The target is a bacterial chalcone isomerase domain-containing protein.

Target sequence: MVAIMLLTAGPSAHAVTVEGVTFAETYQVEDTELHLRGSGLLRYLVFIKAYVGAFYLLPQEDARQALGPTPRRLELEYFHTISASDFADATRQKIADNVTADTLAALSARLEQFNALYRDVQPGDRYALTYRPGDGTELSLNGTPLGRIAGDDFAAAVFAIWLGTDPIDNDFRDALLGVQ

Starting binder sequence: QNLSLATLLSLYKEFLKSFKKFLEEYEELVEEKGEENLSKEEREYFRKHGDKFIEAGEIFEKKFKELAEQ

Structure prediction before any mutation:
């Protein structure tokens, strides 16, 4: 009985550790079970560990469809103090880089609603983005929901920051998608 | 876009810590073996990482200058 209370990595403890950060193998949202697709470390300027991440999809889903109408979740744990305004500026810039001007105009109000959800983070804080078709995209911080933004188009744009054709980092995208 | 001061300082502190550790590694090795006795592999390691530290330092300098000019 005491051994059950110890930290054991038994067969049922399906978790991945990246840079000392543990990500579960599954995430349950209502009646949908998402499965870890991949995880990785994002470095800044070679020497700086910026954050680690894990990406979740339905087990049958093709990685090429990650930005389609399918439930998905991205978890990112930060190793640095980052202000809410820096998150907002980076989000605005990366979405603008990845969509047409017409699409950006259509997303503008929701982008600012989303950016208003950001908080300052400290090392060890974890953001998560969870999208479900029909439910929109929820941002949470350390498991606490901050808000939800409607629209499949917004979801595709915000996840594209890490998973799109021009992501923040190609190696990080490939790690999140479980490809080499 | 320009980083906030808080974010920039957080990143810069890790850069400085990494750079200090790199210099200490070099000093320890020189103290142990003598600079004349470093292997080709050891010399290349310190040269390559030194170049990367210089590049990163120049980027931080630029970012601090941009912040100061706001």
């Amino acid at each position: 009985m005491v051994a059950i209370m110890l930290l054991t990595a038994g067969p049922s403890a399906h978790a991945v550790t990246v840079e000392g950060v543990t990500f579960a193998e599954t995430y349950q949202v209502e009646d949908t079970e998402l499965h870890l697709r991949g995880s990785g470390l994002l470095r800044y300027l070679v020497f700086i560990k910026a954050y680690v991440g894990a990406f979740y999809l339905l087990p049958q889903e093709d990685a090429r469809q990650a930005l389609g109408p399918t439930p998905r979740r991205l978890e990112l744990e930060y190793f640095h103090t980052i202000s809410a305004s820096d998150f907002a500026d980076a989000t605005r810039q990366k979405i603008a880089d990845n969509v047409t001007a017409d699409t950006l105009a259509a997303l503008s109000a929701r982008l600012e609603q989303f950016n208003a959800l950001y908080r300052d983070v400290q090392p060890g804080d974890r953001y998560a983005l969870t999208y479900r078709p029909g439910d929109g995209t929820e941002l949470s911080l350390n498991g606490t929901p901050l808000g939800r933004i409607a629209g499949d188009d917004f979801a595709a744009a915000v996840f594209a920051i890490w998973l799109g054709t021009d992501p923040i980092d190609n190696d990080f995208r490939d790690a999140l998608l479980g490809v080499q | 876009q320009n980083l906030s001061l808080a974010t920039l300082l957080s990143l810069y502190k890790e850069f400085l810590k990494s750079f200090k550790k790199f210099l200490e590694e070099y000093e320890e090795l020189v103290e142990e073996k003598g600079e004349e006795n470093l292997s080709k592999e050891e010399r290349e390691y310190f040269r390559k990482h030194g170049d990367k530290f210089i590049e990163a330092g120049e980027i931080f300098e630029k970012k601090f200058k941009e912040l100061a000019e706001q």

Every structure here was predicted and every binding outcome computed from those structures, with nothing measured.

Against the target, E27->F/K52->N made for a far worse predicted binder. On the binder, E27 had no lasting target contact, while K52 in helix 2 lay against target F47. The mutant could not be placed reliably, and neither mutation could be singled out.

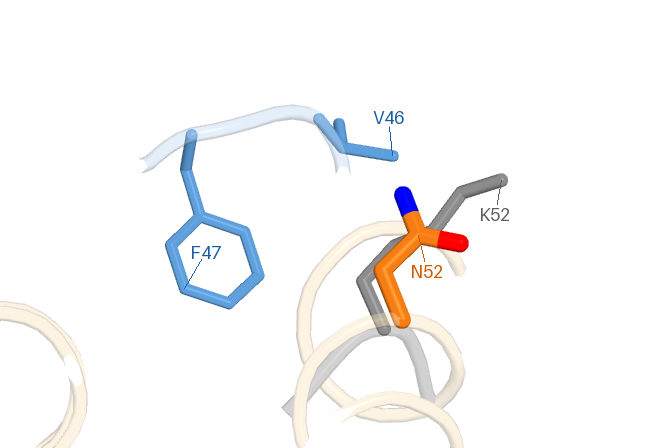
K52->N near target V46 and F47, with the old side chain gray, the new one orange and target residues blue. The close-ups each come from a single predicted structure, whose polar contacts are dashed; the text counts only contacts that most of the models share.

Relative to the current lead, still the starting design, I59->P seemed to strongly disfavor complex formation in the model. Binder I59 had rested on target L45, and no dependable pose remained. Proline lacks a backbone NH, so it probably distorted helix 2 besides removing a greasy contact.

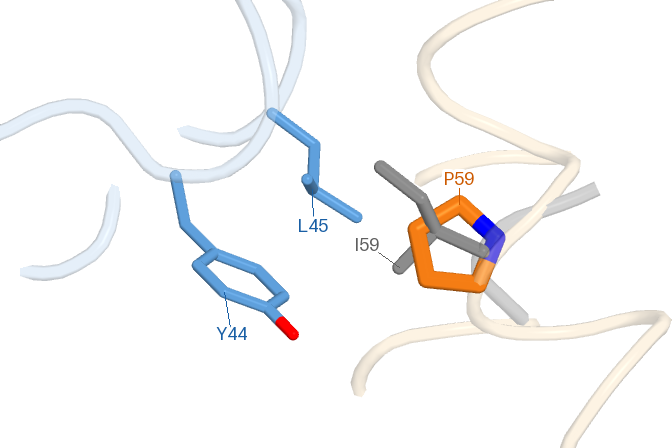
I59->P overlaid on the earlier pose, beside target Y44 and L45.

The computed verdict on S10->D was severely detrimental. Binder S10, in helix 1, nestled against target H80 and T81, hydrogen bonding to H80 and the T81 backbone. The mutant's placement was uncertain. Aspartate is larger and charged, and likely could not replace a hydroxyl that donates hydrogen bonds.

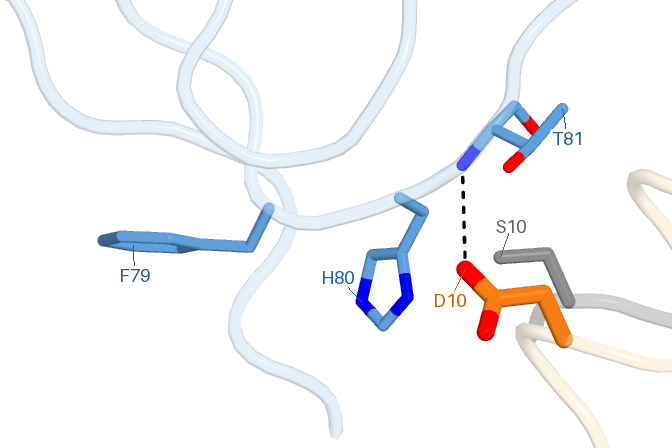
S10->D with target F79, H80 and T81.

For I59->L/F60->Y, predicted binding was much lower. Both original binder residues met target L45, and F60 also reached I48. The mutant had no convincing pose. Altered branching or a new hydroxyl may have spoiled this hydrophobic fit.

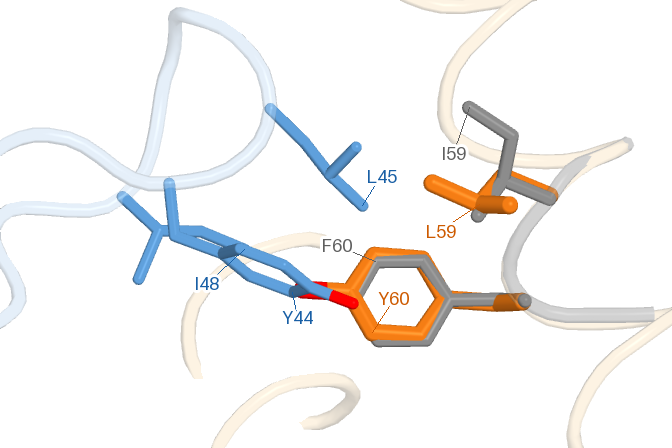
I59->L/F60->Y overlaid on the earlier pose, with target Y44, L45 and I48.

The L3->F/H49->N form performed better in the prediction and became the current lead. In the binder's opening loop, L3 had only grazed target Y44 and D86, whereas F3 settled against Y44. Binder position 49 just brushed target F47 before and after. The new aromatic pairing was the likelier explanation, though it was not isolated.

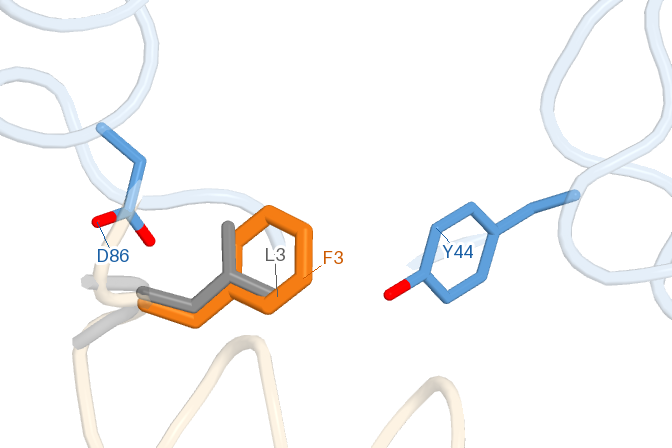
L3->F beside target Y44 and D86.

With S10->D/E14->D, the complex was expected to be far less stable. Binder E14 had lain against target I48 and H80, hydrogen bonding to H80 and the K49 backbone. No trustworthy pose emerged, but S10->D had done that alone, so little was learned about position 14.

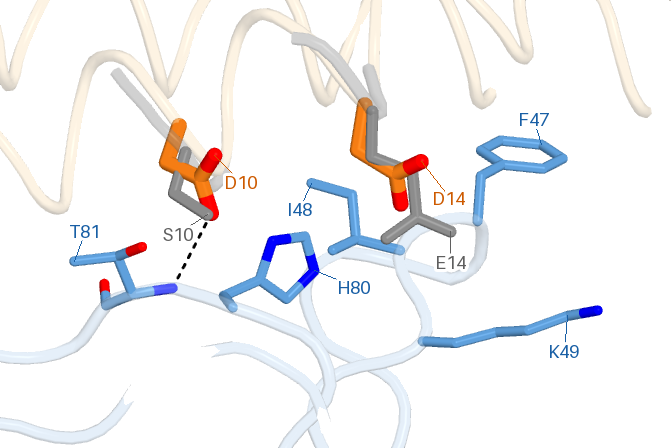
S10->D/E14->D among target F47, I48, K49, H80 and T81.

F53->A made for a much worse predicted binder. The ring of binder F53, in helix 2, had leaned on target F47, and without it the model found no clear arrangement. A methyl group presumably left too much of that hydrophobic surface uncovered.

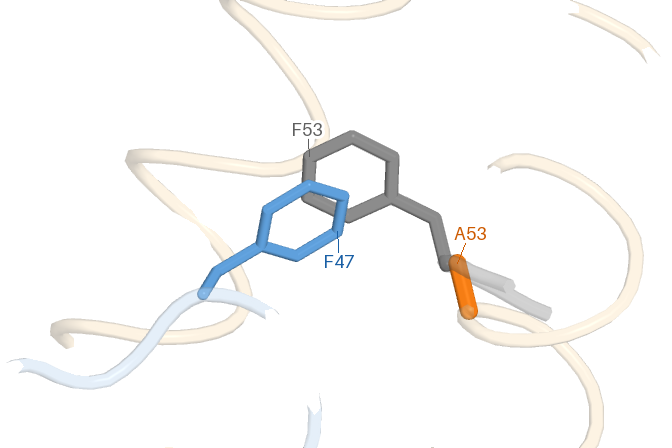
F53->A next to target F47.

S4->A seemed to leave modelled complex formation essentially unaffected, and was not kept. Binder S4 had made side-chain hydrogen bonds to target S83 and D86. Alanine lost these but retained the backbone bond to D86, suggesting that the hydroxyl was dispensable.

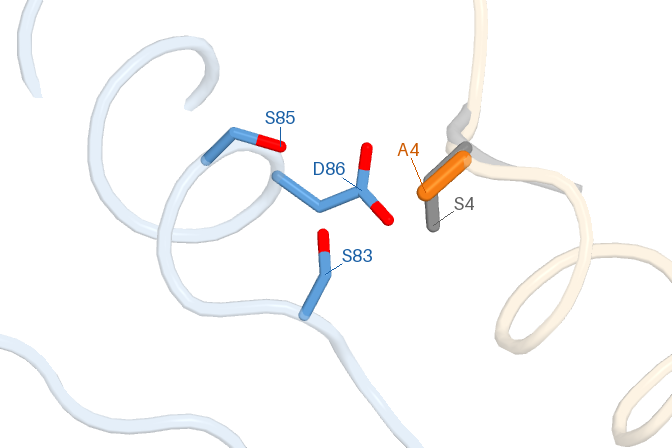
S4->A with target S83, S85 and D86.

The computed verdict on S4->G/T7->R was heavily detrimental. Binder T7, in helix 1, had sat against target I82 and hydrogen bonded to D86 and the S83 backbone. The mutant's pose was unresolved. Since the S4 hydroxyl had proved expendable, crowding by arginine was a plausible cause, although glycine could also have loosened the loop.

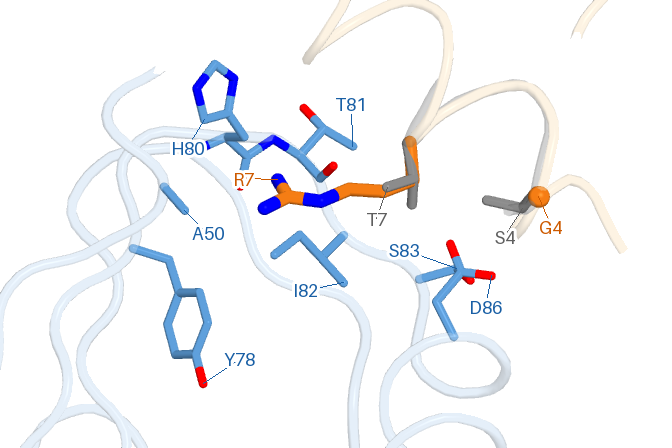
S4->G/T7->R overlaid on the earlier pose, with target residues including I82, S83 and D86.

For E14->Q/F53->N, predicted binding was far lower, with no reliable pose. Glutamine removed the binder's charge beside target H80, and asparagine removed the ring facing target F47. Given the F53->A result, the missing ring may have been enough.

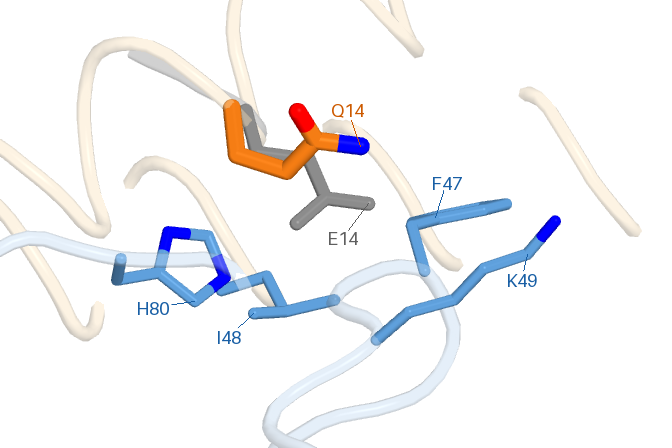
E14->Q near target F47, I48, K49 and H80.

The E14->A form outperformed the current lead in the model and replaced it. Alanine kept the contact with target I48 but gave up those with H80 and the K49 backbone, and binder S10 no longer pressed against H80. Lost contacts did not explain a gain. Perhaps burying a charge beside I48 had cost more than its hydrogen bonds repaid, or alanine steadied the helix.

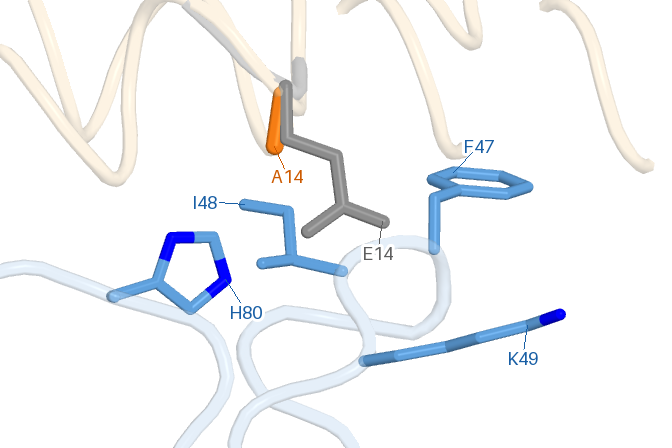
E14->A near target F47, I48, K49 and H80.

Once the binder acquired A6->E/S18->L, the complex was expected to be more stable, and both helix 1 mutations were carried forward. Binder A6 had hardly reached target T81, whereas E6 lay against it. Binder S18 had skimmed target F47, whereas L18 covered F47 and I48, while binder A14 lost its I48 contact. Leucine suited this greasy patch, but either mutation could have contributed.

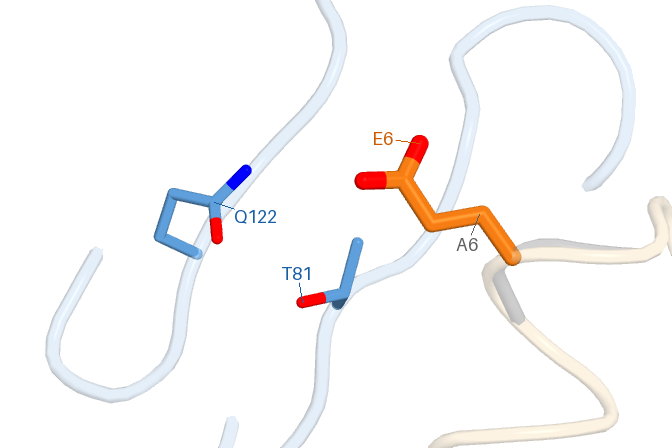
A6->E with target T81 and Q122.

E28->D/L38->F made for an essentially unchanged predicted binder and was dropped. Neither binder position held a target contact before or after. Elsewhere, binder K52 picked up target V46 and binder F60 picked up target Y44, to no evident benefit.

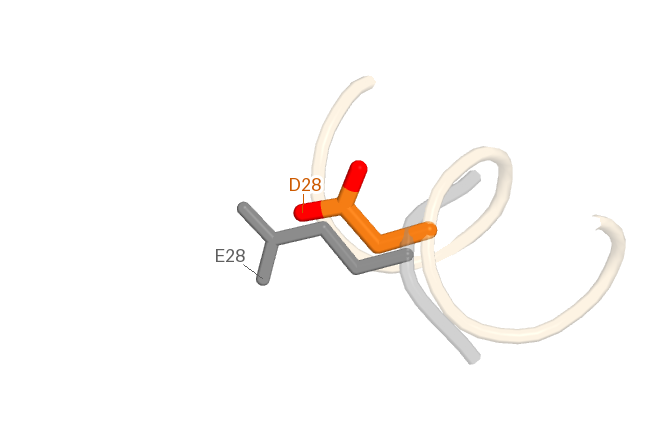
E28->D, with no target residue close enough to draw.

Relative to the current lead, F3->L/F53->Y seemed to strongly disfavor complex formation in the model. Binder F3 had rested on target Y44 and D86, which leucine only grazed. Binder Y53 still met target F47, and binder F60 gained Y44. The weakened contact fitted the earlier gain with F3, though tyrosine's hydroxyl may also have been costly.

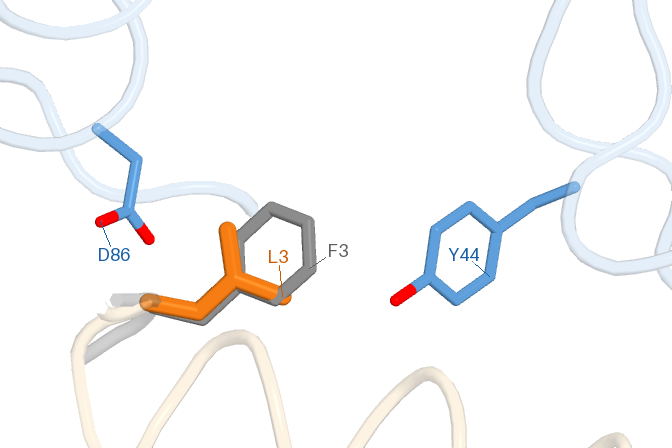
F3->L beside target Y44 and D86.

The computed verdict on L5->E was inconsequential, so the current lead stood. Neither side chain at this helix 1 position engaged the target consistently, which probably explained why a new charge mattered so little.

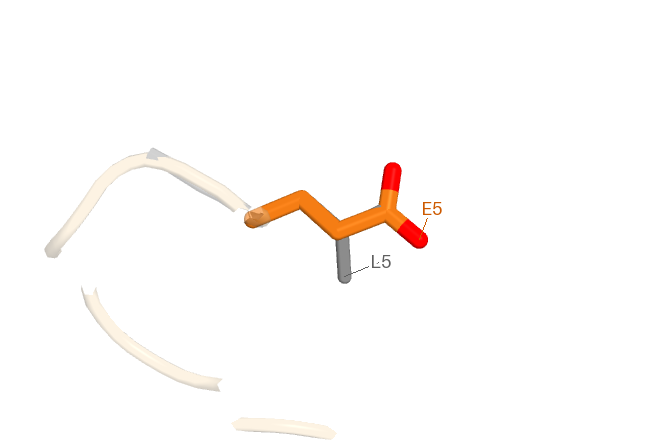
L5->E, with no target residue near enough to show.

For K52->N/K63->Q, predicted binding was higher, and both helix 2 mutations were kept. Binder K52 had met only target F47, while N52 also reached V46. Binder K63 had brushed target Y44, while Q63 hydrogen bonded to it, and binder N49 now lay against F47. Neutral amides apparently suited this edge, though the credit could not be divided. K52->N had also appeared in the first mutant, so that loss may have come from E27->F or the different background.

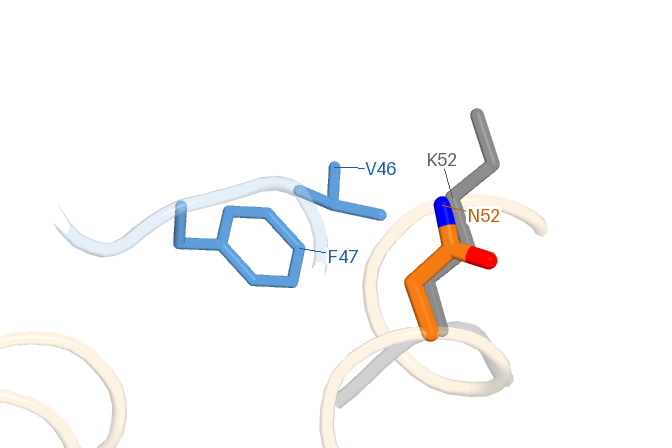
K52->N near target V46 and F47.

That mutant was the best overall, carrying L3->F/A6->E/E14->A/S18->L/H49->N/K52->N/K63->Q. It was predicted to bind far better than the start, with a confidently modelled interface.

Final binder sequence: QNFSLETLLSLYKAFLKLFKKFLEEYEELVEEKGEENLSKEEREYFRKNGDNFIEAGEIFEKQFKELAEQ

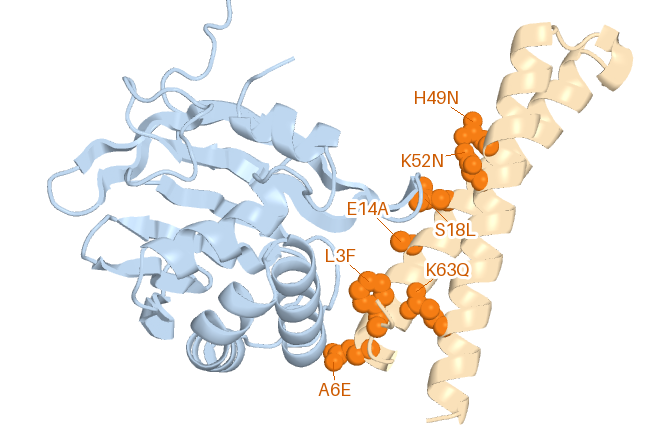
The final complex, with the target pale blue, the binder pale orange and side chains that differ from the start as orange spheres.

The predictions favored hydrophobic cover for the target's stretch from Y44 to I48. On the binder, that meant phenylalanine at 3 and 53, leucine at 11 and 18, and retaining A56, I59 and F60 around target L45. Amides at binder positions 49, 52 and 63 fitted the edges, although these, like F3 and L18, arrived in paired mutations.

Along the target's H80 to D86, the predictions favored small hydrogen-bonding side chains, namely binder S10 and, less certainly, T7. Binder position 14 did better with alanine than glutamate, and position 4 accepted serine or alanine. Binder E6 met target T81 but sat near the like charge of target D120, a possible liability. The clearest things to avoid in the binder were aspartate at 10, proline at 59 and loss of the ring at 53, while mutations at 5, 28 and 38, away from the target, made little predicted difference.